# Designing a minibinder against serine acetyltransferase

The starting design was an 81-residue minibinder directed at a serine acetyltransferase from Actinomycetes. All structures and binding effects described here were predicted by computation, and none was measured.

Target sequence: MKRLVAKAIDALWMQGVVGADMPGRVACGAPLRLPHGGRNVVLHPNVTIGASVTIYHGVTLGVYGPDPSHVPTVDDGAYLGTGAAVIGRVHVGKGAKVGANATVTKDLPAGHTAVSAPIQLRVPKGTATAS

Starting binder sequence: SDAEDAAFFNRVLLFFIRLFNAVERSGDSPEVIAKKMKKAAEKKLGKKGKYAVELTKDGNFLFRFKKNGKSLPMEVEPDPQ

A model of the two together, with the target as the first chain:
Amino acid sequence: MKRLVAKAIDALWMQGVVGADMPGRVACGAPLRLPHGGRNVVLHPNVTIGASVTIYHGVTLGVYGPDPSHVPTVDDGAYLGTGAAVIGRVHVGKGAKVGANATVTKDLPAGHTAVSAPIQLRVPKGTATAS
Amino acid sequence: SDAEDAAFFNRVLLFFIRLFNAVERSGDSPEVIAKKMKKAAEKKLGKKGKYAVELTKDGNFLFRFKKNGKSLPMEVEPDPQ
Repeated sequence: MKRLVAKAIDALWMQGVVGADMPGRVACGAPLRLPHGGRNVVLHPNVTIGASVTIYHGVTLGVYGPDPSHVPTVDDGAYLGTGAAVIGRVHVGKGAKVGANATVTKDLPAGHTAVSAPIQLRVPKGTATAS
Repeated sequence: SDAEDAAFFNRVLLFFIRLFNAVERSGDSPEVIAKKMKKAAEKKLGKKGKYAVELTKDGNFLFRFKKNGKSLPMEVEPDPQ
């Protein structure tokens, strides 16, 4: 029931959008880039995304908690690597980069890069150096 | 309002992502995919005047949608080979 109602609401919303006049050409500066077909991108409806942003597959821009306003804002030129998650009221600054599979829950200043923790290499059991 | 505009563009974005992935098939040329996109969008959204689907020279799919003088063009890149 709730899933069916949500689908009906989305269909009606798309019909309202379709009523807008759209000329034969649209000015296109630096579009939003969606590598790999944008597959598995998850966006909360209230997220704000700027111009020239790149969003790799598997990215999540999600709400934190019950307040629907606690969603990310992604400024112009930001780069969101595969599988990155930006969760809550987080500002991703102009030209900032979120590395593959990084989880960002705090503001990322303009031009800065957030990365996941580096891998840890572990010696296999029984092959540790006996030195 | 800015929040209503964001919600509108995010729904359009997700719609075109889903549409592209529903019609893309391995081995189809970009031209075939673009034709399938246009046909599927026409079934869902009605005929022209509400969106545009263009194939770029780089083989990507540019989607344009305009509402109230605002647009957020988006470019979907298929998987490499």

The binder met the target mainly through its first helix and third strand. On the helix, L13, L14 and I17 covered a hydrophobic patch formed by target L32, L34 and L43. Polar residues flanked them: binder N10 hydrogen-bonded to the backbone of target P45 and V47, N21 bonded to target G37 and R39, and E24 formed a salt bridge with that arginine. On the strand, binder P73, E75 and E77 paired backbone to backbone with the target segment from L32 to G37.

Each mutant was made from the current lead, the best design up to that point, and compared with it.

## 1. L13I

Predicted affinity rose with L13I, and this mutant became the current lead. Like leucine, the isoleucine in the binder's first helix rested against target L32 and L43. The binder settled a little differently, and its N10 gained a hydrogen bond to the backbone of target H44. Isoleucine branches closer to the main chain, so it may have offered a better shape for the same hydrophobic patch.

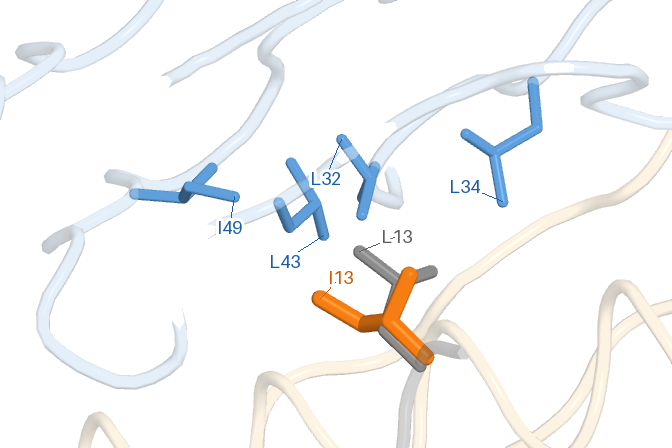
Binder L13I near target L32, L34, L43 and I49, with the old side chain in gray, the new one in orange and target residues in blue. Here and below, any dashes link polar atoms that lie close in one sampled model; the description keeps to bonds found in a majority of the models.

## 2. Y51W

Y51W left predicted affinity essentially unchanged and was not kept. Neither aromatic residue, in the binder's first strand, held a consistent contact with the target. The binder did move, bringing its K66 against target V17 and its M74 against target L34, but to no net benefit.

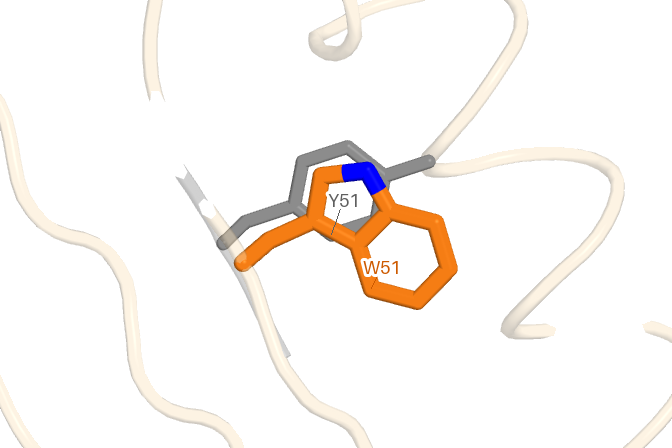
Binder Y51W, with no target residue close enough to be drawn.

## 3. E77Q

Predicted binding held steady with E77Q, so the lead retained glutamate. Removing the charge from this third-strand residue cost its salt bridge with target R33 and its contact with P35. Glutamine preserved the backbone hydrogen bonds to target L34, H36 and G37, suggesting that main-chain pairing mattered more here than charge.

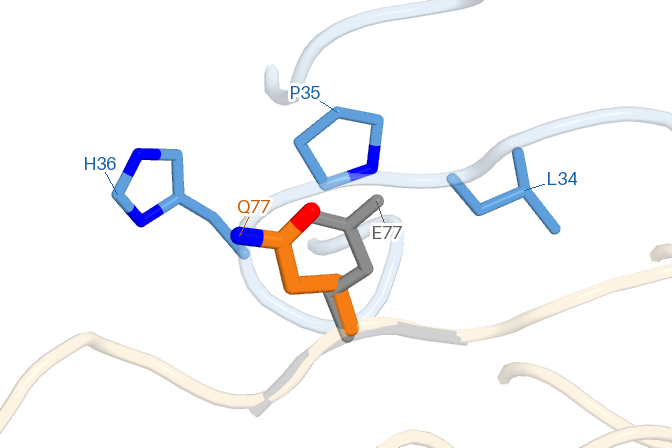
Binder E77Q beside target L34, P35 and H36.

## 4. L14F

With L14F, predicted affinity fell sharply, and the change was discarded. The helix leucine had lain against target L43, whereas phenylalanine reached both V42 and L43 and the binder shifted. The rigid ring probably could not fit without disturbing the seating of the helix, even though it touched more of the target.

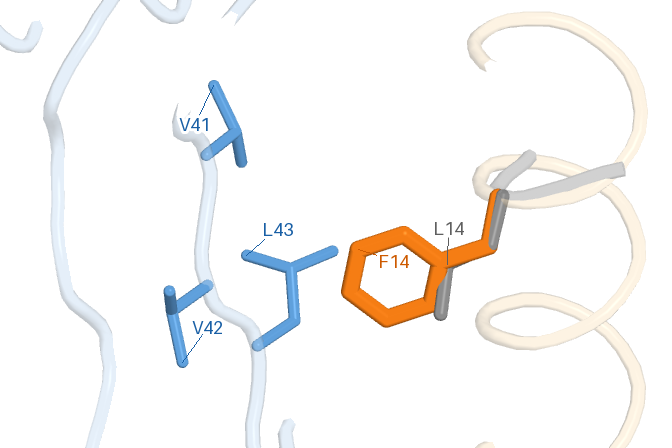
Binder L14F next to target V41, V42 and L43.

## 5. I17D

I17D was predicted to diminish binding severely and was rejected. Isoleucine had extended from the helix to target L34 and G38, but the aspartate mutant could not be placed reliably on the target. Burying a carboxylate against a nonpolar surface strips it of water with little in return, a likely reason for the loss.

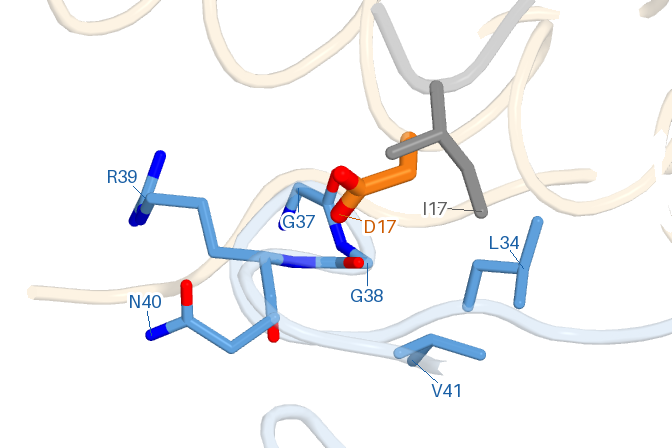
Binder I17D overlaid on the earlier design's pose, near target L34, G37, G38 and R39.

## 6. I13M

Predicted affinity fell with I13M, and isoleucine stayed. Methionine still touched target L32 and L43. As the binder readjusted, its M74 met target L34, while its N10 lost the bond to target H44. Leucine, isoleucine and methionine all reached the same partners, so isoleucine's advantage may have come from its compact, less flexible shape.

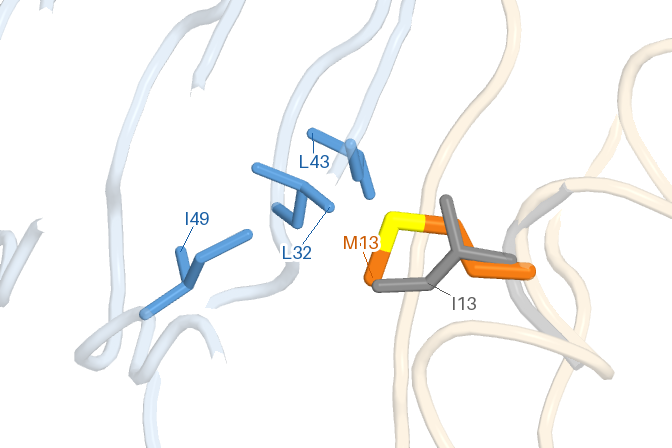
Binder I13M among target L32, L43 and I49.

## 7. F65E

F65E caused a large drop in predicted affinity and was set aside. The phenylalanine, in the binder's second strand, had only grazed target M22, yet the glutamate mutant yielded no dependable model of the complex. So slight a contact did not explain the result. The ring may instead have supported the binder's own fold.

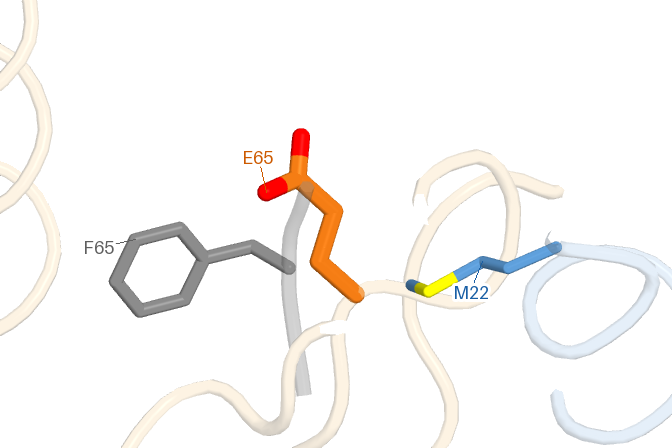
Binder F65E overlaid on the earlier design's pose, with target M22.

## 8. N21T

The change N21T was predicted to diminish binding and was not adopted. From the helix, asparagine had hydrogen-bonded to the backbone of target G37 and to R39. Threonine merely brushed these residues, and the binder moved. Although also polar, it is shorter, and its hydroxyl apparently could not replace the amide.

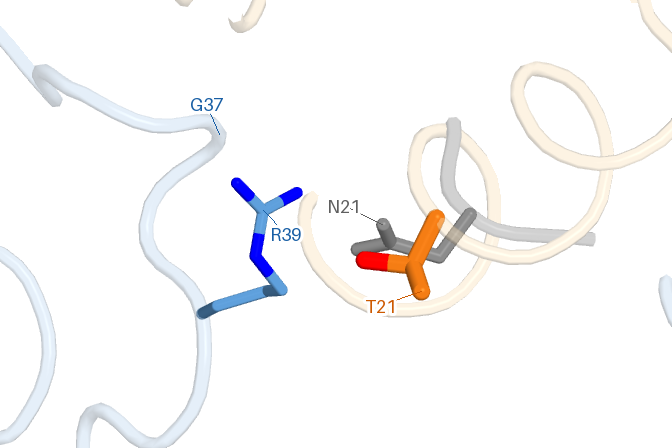
Binder N21T facing target G37 and R39.

## 9. P73N

P73N was predicted to boost binding, and the mutant, which also carried L13I, became the current lead. Asparagine kept this third-strand position's contact with target P31 and backbone bond with L32, and it also reached V17. The binder repositioned so that its R64 lay against target W13, while its N10 lost the bond to target H44, evidently a dispensable one. Freeing the strand from proline's rigid ring may have allowed a better fit.

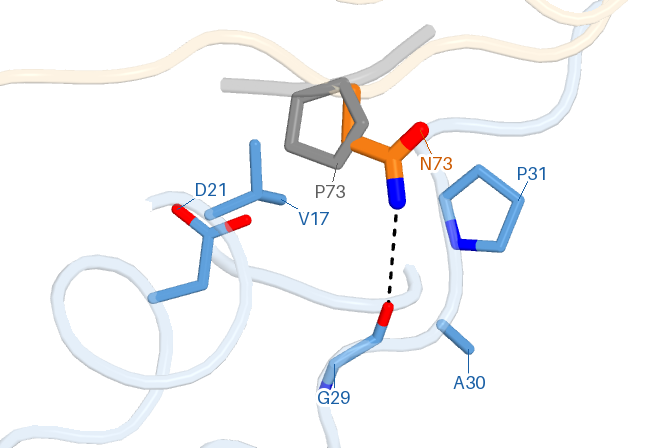
Binder P73N near target V17, G29, A30 and P31.

## 10. Y51W

Tried on the new lead, Y51W made no appreciable difference to predicted affinity and was left out. Tyrosine had no stable target partner, and tryptophan only skimmed target M14, while binder N10 lost contact with target L43. In both backgrounds, this position seemed too peripheral for a larger ring to help.

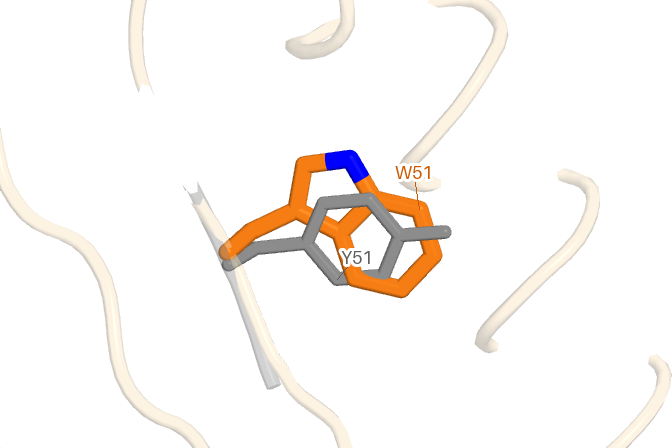
Binder Y51W, with no target residue near enough to appear.

## 11. S71T

For S71T, predicted affinity stayed level, and serine was retained. This third-strand serine had made no lasting contact, whereas threonine, with its extra methyl group, leaned on target W13. The added surface was presumably too small to matter.

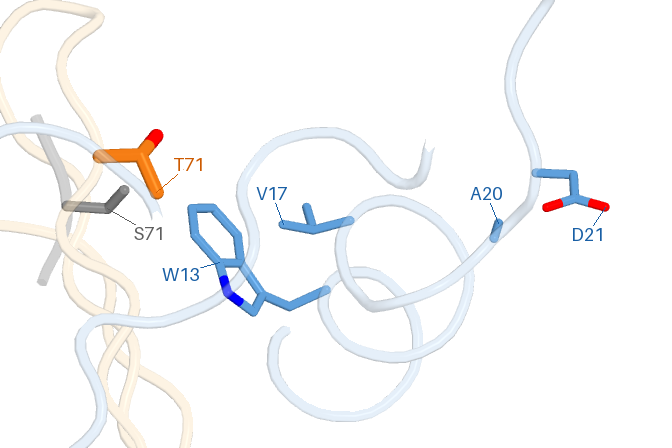
Binder S71T near target W13, V17, A20 and D21.

## 12. K50E

K50E was about neutral for predicted binding and was not carried forward. Lysine in the first strand had made only glancing contact with target W13. Glutamate lay against it and formed a hydrogen bond. Such a bond at the rim of an interface competes with water, which may explain why it brought no clear gain.

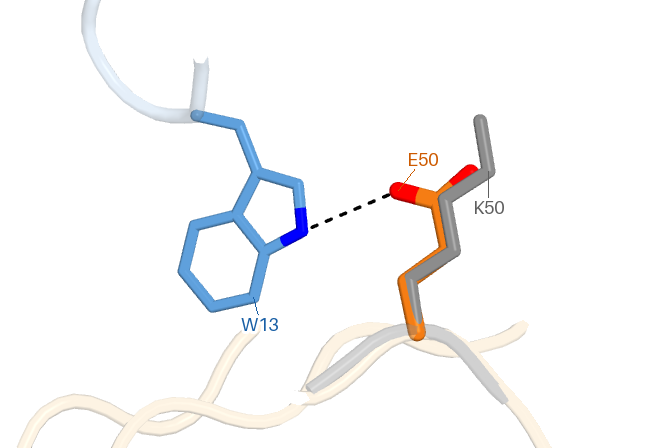
Binder K50E beside target W13.

## 13. F65W

Predicted affinity fell with F65W, so the lead kept phenylalanine. In this lead, the ring lightly touched target W13. Tryptophan found no regular partner, the binder shifted, and its R64 came away from W13. Together with F65E, this suggested a structural site suited to phenylalanine, which tolerated a bulkier ring less badly than a charge.

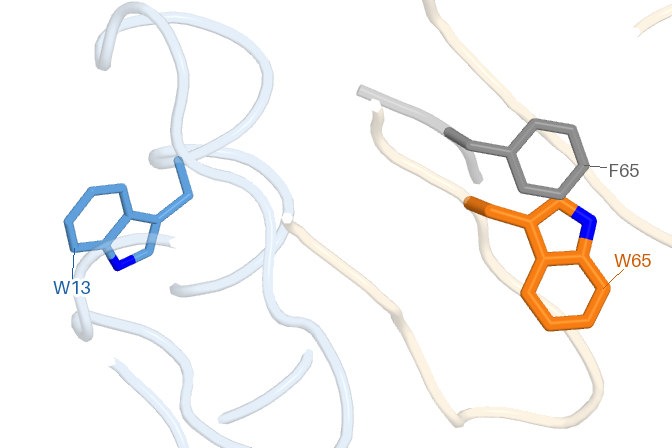
Binder F65W with target W13.

## 14. L72N

A steep fall in predicted affinity followed L72N, which was discarded. The third-strand leucine had only skirted target W13, and asparagine made similarly faint contact with target V26 and A27. In the altered pose, binder A7 and N10 gained hydrogen bonds to the backbone of target P45 and H44, respectively, but binder R64 lost target W13. Leucine's own contact could hardly account for this outcome; it may have braced the strand within the binder.

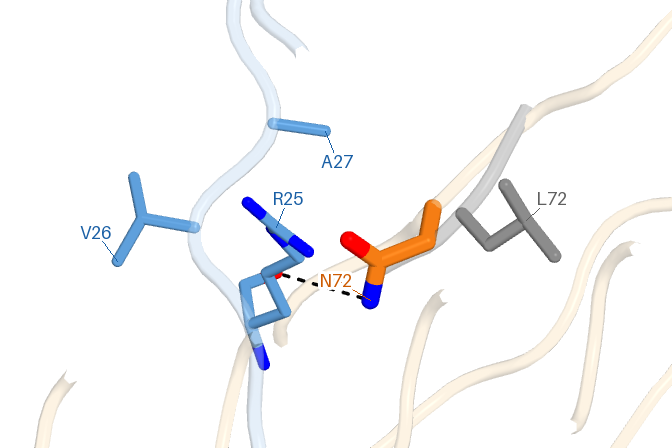
Binder L72N near target R25, V26 and A27.

## 15. N10M

N10M was predicted to diminish binding greatly and was rejected. Methionine extended from the helix to target L43, P45, V47 and I49, but gave up asparagine's hydrogen bonds to the P45 and V47 backbone. The binder moved, separating its I13 from target L43 and its L62 from target P31. Wider hydrophobic contact apparently could not replace a polar anchor.

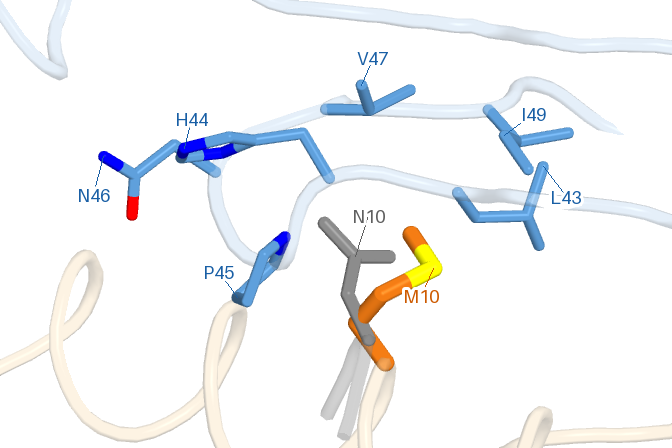
Binder N10M among target L43, P45, V47 and I49.

## 16. A6R

Predicted affinity rose with A6R, which joined L13I and P73N in the current lead. Alanine, near the start of the helix, had scarcely reached target P45. Arginine hydrogen-bonded to the backbone of target N46 and lay along V47 and T48. Its long chain and polar tip probably suited a loop offering both nonpolar surface and exposed backbone.

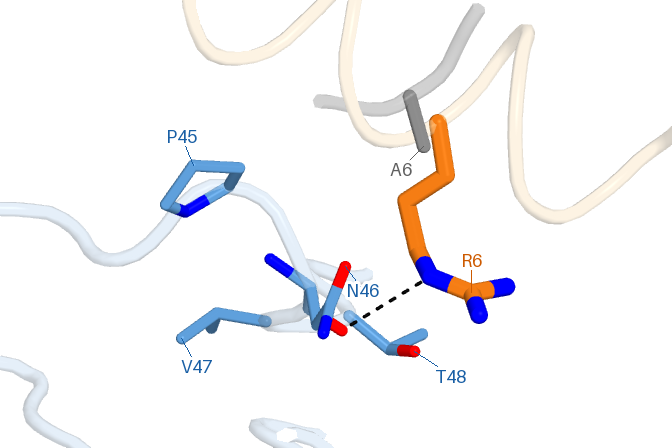
Binder A6R alongside target P45, N46, V47 and T48.

## 17. N10L

With N10L, predicted affinity fell heavily, and asparagine remained. Leucine touched target P45 and V47 but lost the bonds to their backbone and the contact with L43. Binder R6, A7 and I13 also lost their respective contacts with target V47, P45 and L43. Leucine is close to asparagine in size, so this result, like N10M, pointed to the amide as the important feature.

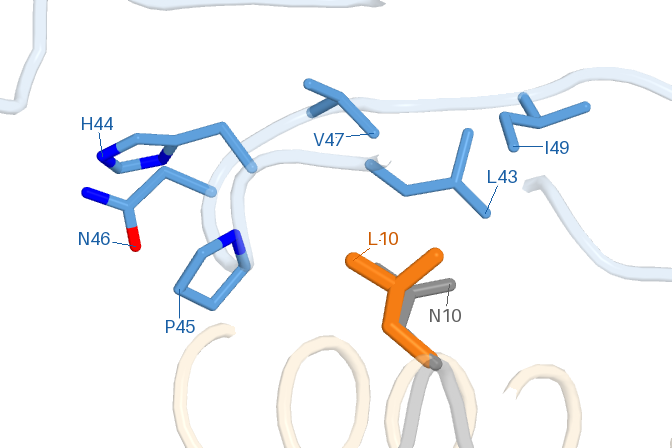
Binder N10L near target L43, P45, V47 and I49.

## The resulting design

The best design combined A6R, L13I and P73N, and its predicted affinity was far above that of the starting design. Its interface was modelled with confidence and included a hydrogen bond from binder N73 to the backbone of target G29.

Final binder sequence: SDAEDRAFFNRVILFFIRLFNAVERSGDSPEVIAKKMKKAAEKKLGKKGKYAVELTKDGNFLFRFKKNGKSLNMEVEPDPQ

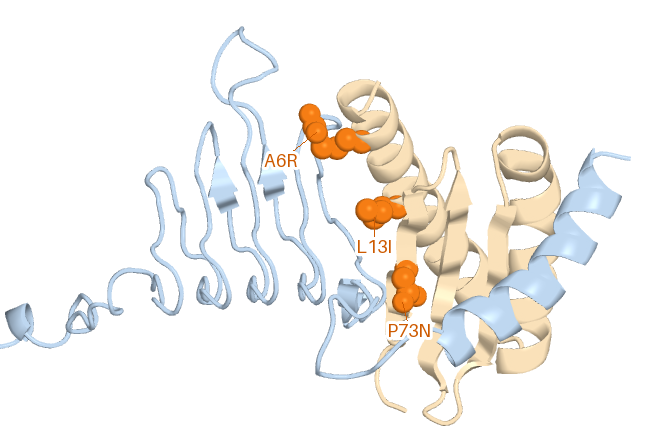
The final complex, with the target in pale blue, the binder in pale orange and side chains that differ from the start as orange spheres.

## What the target wants from a binder

The predictions favored aliphatic side chains over target L32, L34 and L43: isoleucine at binder positions 13 and 17, and leucine at 14. Around this patch, they favored residues able to hydrogen-bond to the target's loop backbone, namely asparagine at binder positions 10 and 21 and arginine at 6. The third strand's backbone pairing appeared more important than the charge at 77, and asparagine was preferred to proline at 73.

The predictions argued against a charge at binder position 17, a ring at 14, methionine at 13, a shorter side chain at 21 and hydrophobic replacements at 10. They also favored preserving binder F65 and L72, which may support the fold despite making little target contact. Added contacts from binder positions 50, 51 and 71 to target W13 or M14 brought no clear predicted gain.